# Designing a minibinder for a Pseudomonas pentapeptide repeat protein

The target is a pentapeptide repeat-containing protein from Pseudomonas, or possibly one domain of it.

Target sequence: MITLYFETGEAVQYSCDSFVGLNFNGASLHRAIFQGLDVSNANFANANLRNAIFDFAILSGSCMSNAALMNATLTCAKMEGVDLSGAIAVGAVFAGANLSMSNLKNVDVRGACFKGANLCGANFLVEQIEESDLSGAQYDSETVWPNGFKPALHGAIKI

The starting design is a helical minibinder of 90 residues: MSEEKILEMMKGQTPEDKIIYVIRQLQLELGIIVPDPKQRDFSEYGSEEKQKLLLEALELLDKVDAGEISDEEFDKKFEEILKELVKFQQ

The two are predicted to dock like this:
Amino acid sequence: MITLYFETGEAVQYSCDSFVGLNFNGASLHRAIFQGLDVSNANFANANLRNAIFDFAILSGSCMSNAALMNATLTCAKMEGVDLSGAIAVGAVFAGANLSMSNLKNVDVRGACFKGANLCGANFLVEQIEESDLSGAQYDSETVWPNGFKPALHGAIKI
Amino acid sequence: MSEEKILEMMKGQTPEDKIIYVIRQLQLELGIIVPDPKQRDFSEYGSEEKQKLLLEALELLDKVDAGEISDEEFDKKFEEILKELVKFQQ
């Protein structure tokens, strides 16, 4: 039995030994607390993760396609290879997150913070990129950017 | 972002969503990397003005969670807090 806690004081119990590889497809996880947890290879597709806390979580290999991530905080989360395609990340915080090799195709990033994030090898074909903060974000020659976008003019650093 | 762009981004969001956005931004401004939703003592982070504003935002969220604030009172307090946040981000 493992327990997921919410900022509201609510808790949900799962009849398994780990969050790793769990199927949260379409789950109601608004304001859930995943801080510091290992949630690698989990399925968060279509989940409601508005205002959820993933700071320092391990999300490597997870699917978050079409998830609602409005105002979620993922500061310093390990998100290597995460599928975020189609997510709504309005106001989300990815400061310092490792998003290398991740897929952010069609993610709405209005008001999102990527300060100091690792975007090397990421598919960063996001929506509303001009409304996001890329200061200090790291990218390489494999990072895919929207047509005509010049990341260095927005404070990103090529490595 | 300008205050106007933030308000446009927030159209259709609940009071809860709006104030949590501001709380997240203030935590970034203070360098709070591991948020504790029950924390109310921020003296170790410096910047007394930012600390006070974060406390105001957290207290507003408490009222929203308790159902103890009208939409009109929320809007007024939220707009005051947002204006101060934008000043810190310039």

The target's site is made of loops. It offers charged residues (Glu7, Arg31, Arg50, Arg110, Glu131), polar ones (Asn51, Asn71, Thr73) and nonpolar ones (Phe56, Val90, Val93).

All structures and binding changes here are computational predictions, not experimental observations. Every mutation is in the binder, and each design is built from and compared with the working design, the best so far.

## Leucine in place of Lys5

What happens when this first-helix lysine turns nonpolar? The design is expected to be a much weaker binder. Lys5 forms a salt bridge with the target's Glu131, which leucine only grazes, so the missing charge is a likely cause.

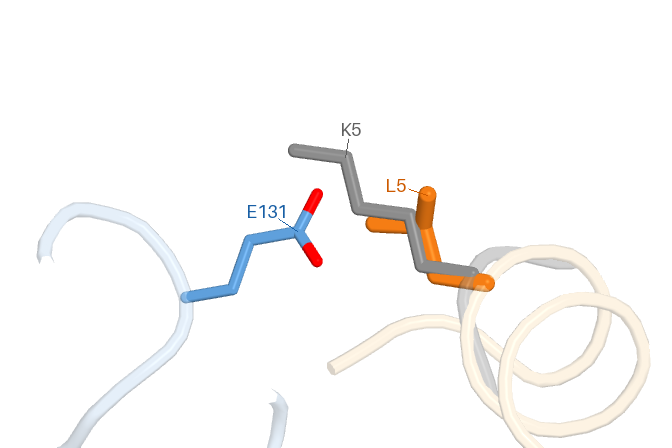
Leucine in place of Lys5 beside the target's Glu131, with the old side chain gray, the new one orange and target residues blue. These views use one predicted model apiece and draw its polar contacts as dashes; a bond that most other predictions lack is treated as absent in the text.

## Glutamate in place of Met9

How does an acid fare one turn along? It is predicted to destabilize the complex greatly. Met9 rests against the target's Val90 and Arg110. Glutamate pairs with Arg110 but leaves Val90, and the binder's Arg24 loses bonds to the target's Glu7 and Asn51. The new salt bridge apparently cannot replace the nonpolar packing.

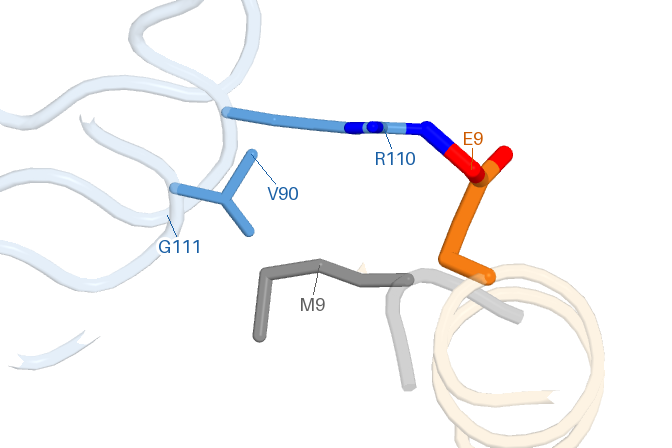
Glutamate in place of Met9, with the target's Val90, Arg110 and Gly111.

## Lysine in place of Glu79

What does reversing a charge in the fourth helix do? It is predicted to stabilize the complex, and this becomes the working design. Neither side chain has a lasting contact with the target, so the contacts do not explain the gain.

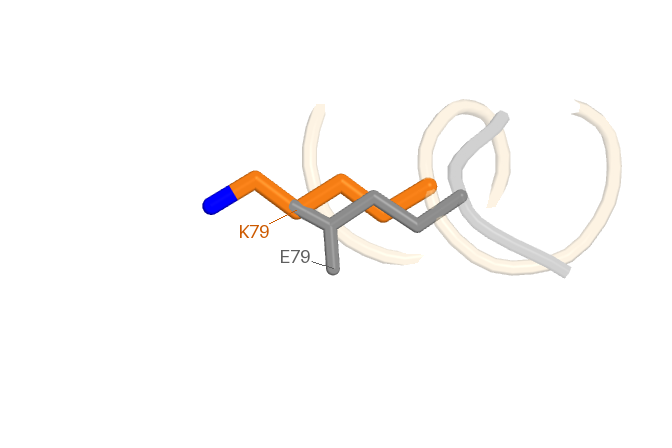
Lysine in place of Glu79, with no target residue close enough to draw.

## Leucine in place of Ile20, asparagine in place of Gln25, lysine in place of Leu61

How do these mutations fare together? A much weaker binder is expected, with no reliable placement on the target. In the working design, Ile20 lies against the target's Arg31 and Asn51, Leu61 against Arg31, and Gln25 skims Gly111. Lysine might repel Arg31, but no mutation can be singled out.

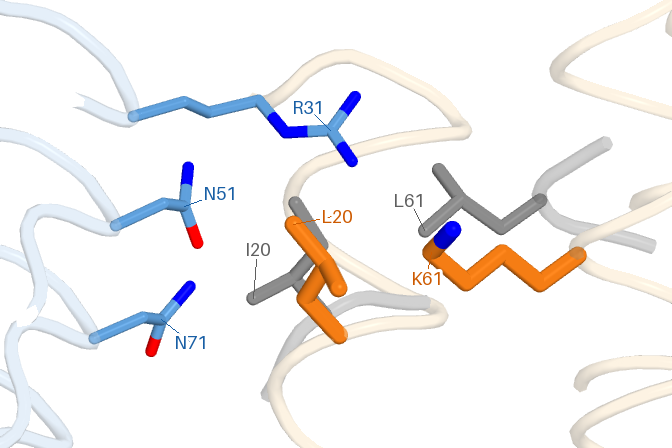
Leucine in place of Ile20 and lysine in place of Leu61, with the target's Arg31, Asn51 and Asn71.

## Valine in place of Gln25, leucine in place of Pro37, asparagine in place of Asp65

What follows from changing two helices and a loop? The combination is predicted to destabilize the complex severely, leaving its arrangement uncertain. Gln25 has little contact to lose, but the loop's Pro37 touches the target's Glu7, and the third helix's Asp65 pairs with Arg31. Neutral asparagine cannot form that salt bridge, which may contribute.

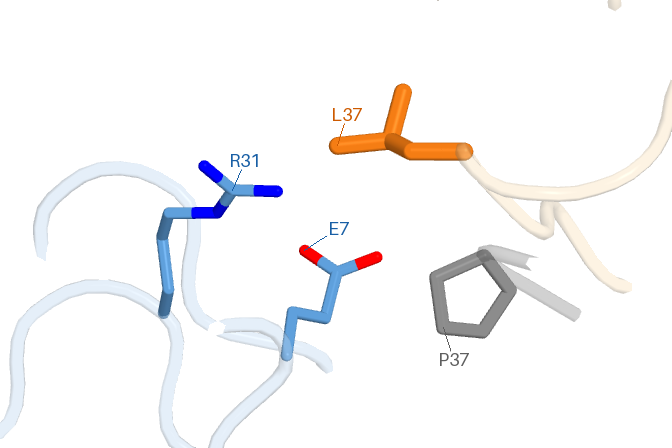
Leucine in place of Pro37, with the target's Glu7 and Arg31.

## Glutamine in place of Asp65

What if position 65 alone becomes an amide? The design is expected to be a far weaker binder. The salt bridge to the target's Arg31 disappears, as does the distant one between the binder's Lys5 and the target's Glu131. New contacts with the target's Asn71 do not compensate, suggesting that the acid helps position the whole binder.

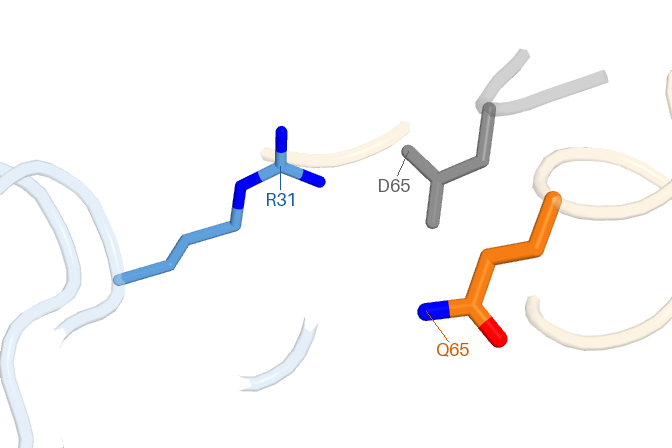
Glutamine in place of Asp65, with the target's Arg31.

## Arginine in place of Asp17, asparagine in place of Asp65

How does the complex respond to replacing both aspartates? A large destabilization is predicted, and no dependable binding mode emerges. Asp17, in the second helix, pairs with the target's Arg50, hydrogen-bonds to Asn51 and, through backbone, to Asn71, and touches Met70. Arginine could repel Arg50, though Asp65's charge is lost too.

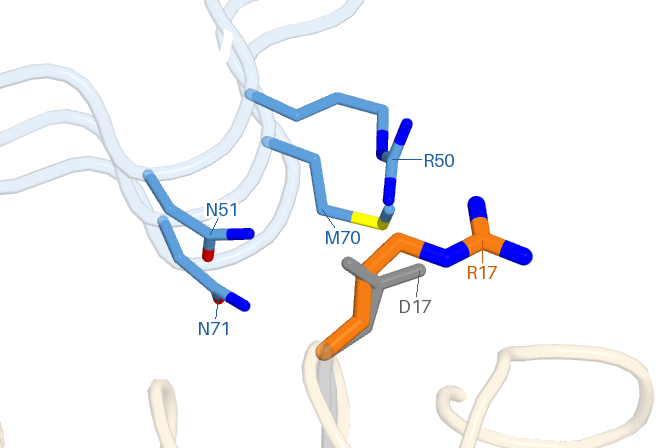
Arginine in place of Asp17, overlaid on the earlier design's pose, with the target's Arg50, Asn51, Met70 and Asn71.

## Tryptophan in place of Asp17, asparagine in place of Val34, phenylalanine in place of Asp65

What do aromatic rings and a more polar loop bring? This is expected to be a much weaker binder, with no trustworthy position on the target. Neither ring can form the aspartates' salt bridges, and asparagine seems less suited than Val34 to the target's Phe56. Their separate effects are unknown.

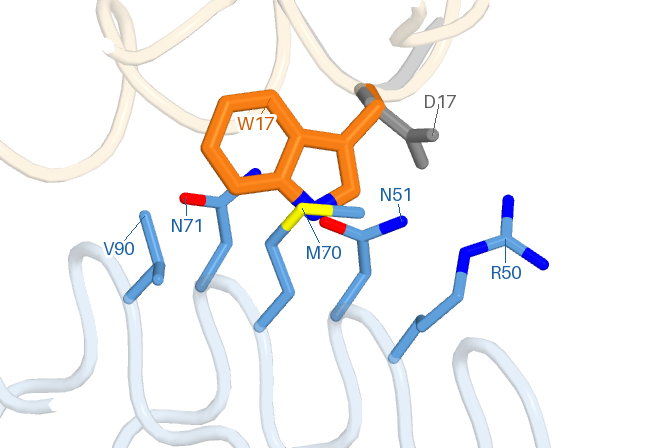
Tryptophan in place of Asp17, overlaid on the earlier design's pose, with the target's Arg50, Asn51, Met70, Asn71 and Val90.

## Isoleucine in place of Tyr21, leucine in place of Ile33

What comes of reshaping two packing residues? The pair is predicted to destabilize the complex sharply, and its geometry is unresolved. Tyr21, in the second helix, covers the target's Gly91, while the loop's Ile33 meets Phe56 and Thr75. Shape may matter at either spot.

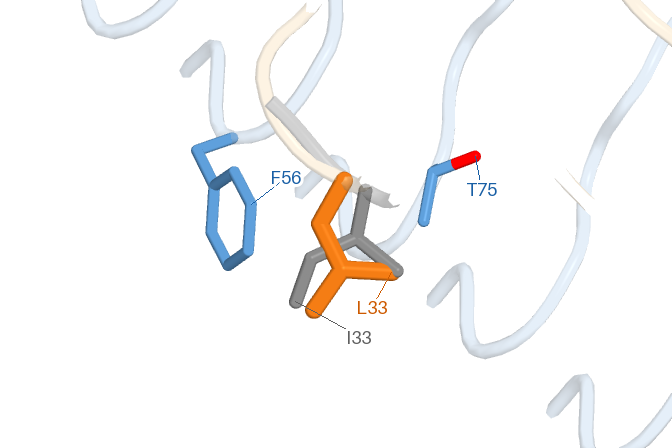
Leucine in place of Ile33, overlaid on the earlier design's pose, with the target's Phe56 and Thr75.

## Glutamate in place of Asp17

How does a longer acid fare here? The result is expected to be a far weaker binder. Glutamate keeps the links to the target's Arg50 and Asn71 but loses Asn51 and Met70. The binder's Arg24, Leu28 and Leu61 also lose contacts. Aspartate's shorter reach seems to matter, not just its charge.

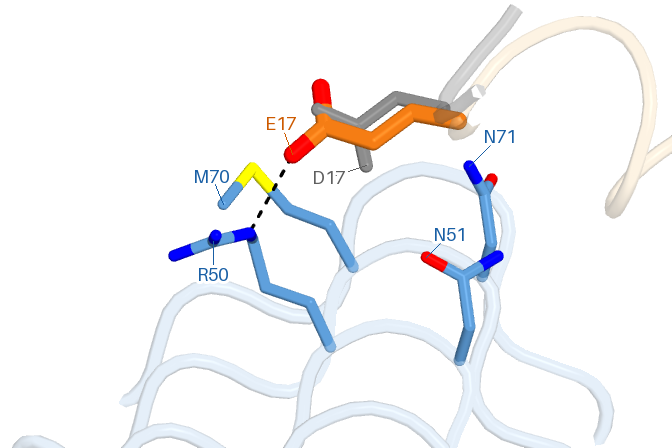
Glutamate in place of Asp17, with the target's Arg50, Asn51, Met70 and Asn71.

## Tryptophan in place of Asp17, threonine in place of Pro35, glutamate in place of Asp65

What happens when tryptophan comes with these partners? The mutations are predicted to destabilize the complex greatly. Glu65 preserves the bridge to the target's Arg31, but Trp17, though lying against Met70 and Asn71, gives up Arg50 and Asn51. The binder's Thr35 loses proline's contact with the target's Asp55 and a backbone bond to its Gln35. Any of these changes may contribute.

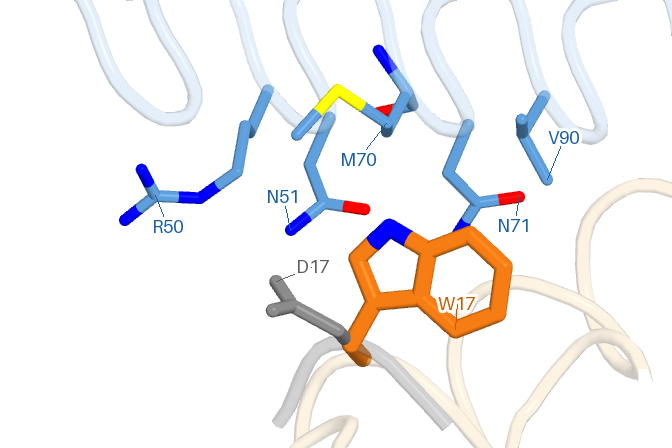
Tryptophan in place of Asp17, with the target's Arg50, Asn51, Met70, Asn71 and Val90.

## Tyrosine in place of Ile20, threonine in place of Pro37

What do hydroxyl groups do at these positions? The design is expected to be a stronger binder, and both mutations join the working design. Tyr20 keeps isoleucine's packing against the target's Arg31 and Asn51, reaches Asn71, and hydrogen-bonds to Glu7 and Arg31. Thr37 adds backbone and side-chain bonds to Glu7, which proline merely touched. These polar partners plausibly reward hydrogen bonding, although the credit cannot be divided.

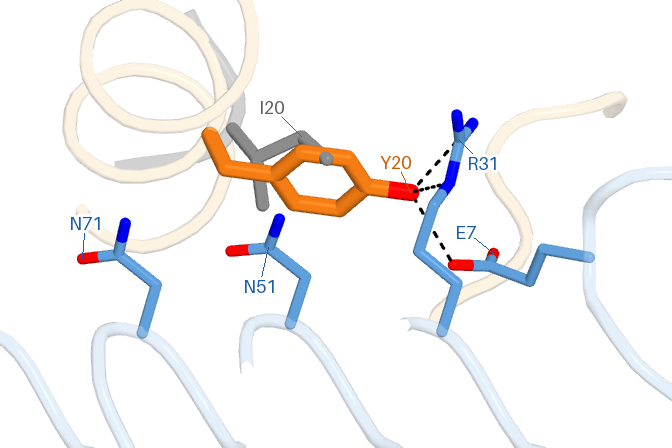
Tyrosine in place of Ile20, with the target's Glu7, Arg31, Asn51 and Asn71.

## Methionine in place of Gln13

How does a nonpolar residue fare in this loop? Predicted stability is about the same, so the working design keeps Gln13. Glutamine brushes the target's Met70 and Val90, and methionine settles against Met70, apparently to little effect.

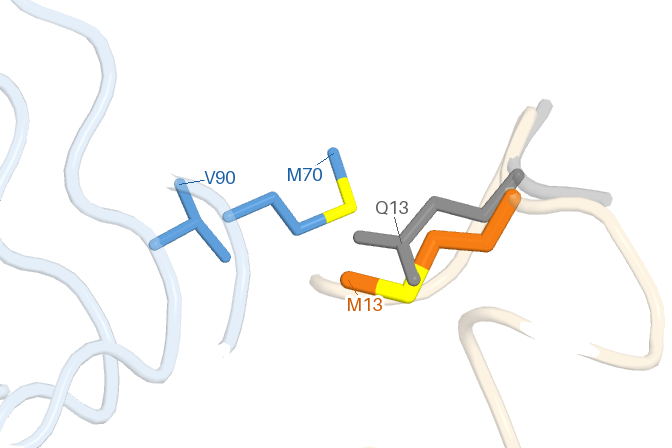
Methionine in place of Gln13, with the target's Met70 and Val90.

## Glutamine in place of Asp17, isoleucine in place of Arg24, leucine in place of Ile33

What is the effect of this trio? A far weaker binder is expected, with no convincing docked arrangement. Arg24, in the second helix, hydrogen-bonds to the backbone of the target's Asn51 and Asn71 and leans on Thr73. Isoleucine's side chain cannot make those bonds, but Asp17's charge and Ile33's fit against the target's Phe56 are also at stake.

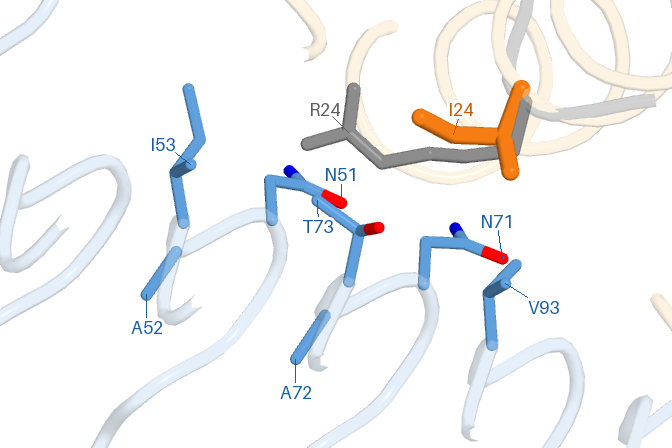
Isoleucine in place of Arg24, overlaid on the earlier design's pose, with target residues including Asn51, Asn71 and Thr73.

## Threonine in place of Glu16, aspartate in place of Val34, serine in place of Asp36

What does rearranging the acids do? It is predicted to stabilize the complex, and all three mutations are kept. Thr16, in the second helix, gives up glutamate's bonds to the target's His30, Arg31 and Asn51, and the loop's Asp34 only skims Gln35. However, Ser36 removes a negative charge near the target's Glu7, and the binder's Pro35 gains contact with the target's Thr73. Relieved repulsion may outweigh the losses, but no design tests it alone.

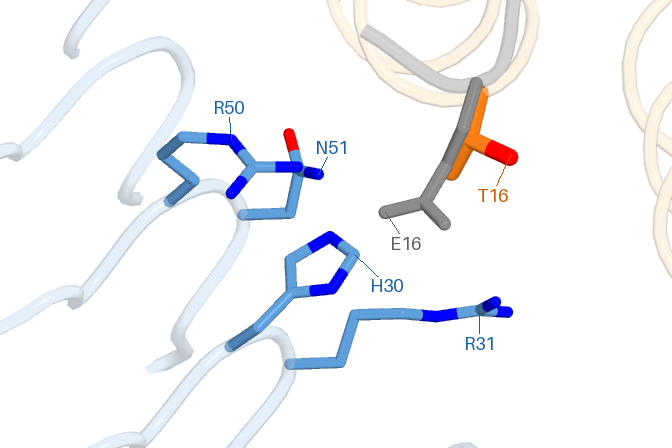
Threonine in place of Glu16, with the target's His30, Arg31, Arg50 and Asn51.

## What this target wants

The best design carries Thr16, Tyr20, Asp34, Ser36, Thr37 and Lys79. It is expected to be a much stronger binder than the starting design, and its interface is modelled with confidence.

Final sequence: MSEEKILEMMKGQTPTDKIYYVIRQLQLELGIIDPSTKQRDFSEYGSEEKQKLLLEALELLDKVDAGEISDEEFDKKFKEILKELVKFQQ

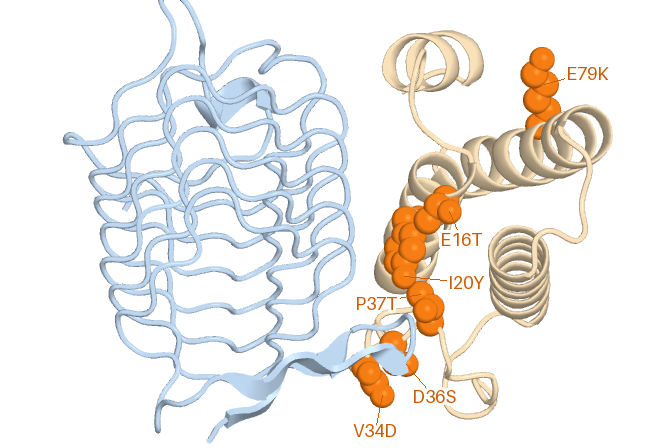
The final complex, with the target pale blue, the binder pale orange and side chains that differ from the start as orange spheres.

The predictions favor a binder whose second helix carries the interface. There, the short acid Asp17 meets the target's Arg50 and Asn51, Tyr20 spans Glu7 and Arg31, and Arg24 bonds to the target's backbone. The binder's Tyr21 and Leu28 supply packing, against the target's Gly91 and against Val93 and Cys113, respectively.

Around that helix, they favor a positive Lys5 for the target's Glu131, a nonpolar Met9 for Val90 and an acid at binder position 65 for Arg31. In the binder's loop, Pro35 provides packing, while a neutral Ser36 and a hydrogen-bonding Thr37 appear to suit the target's Glu7, though each was tested only in combination. Lys79 is favored for reasons the contacts do not reveal.

The predictions argue against lengthening Asp17, neutralizing Lys5 or Asp65, and trading Met9's packing for a salt bridge.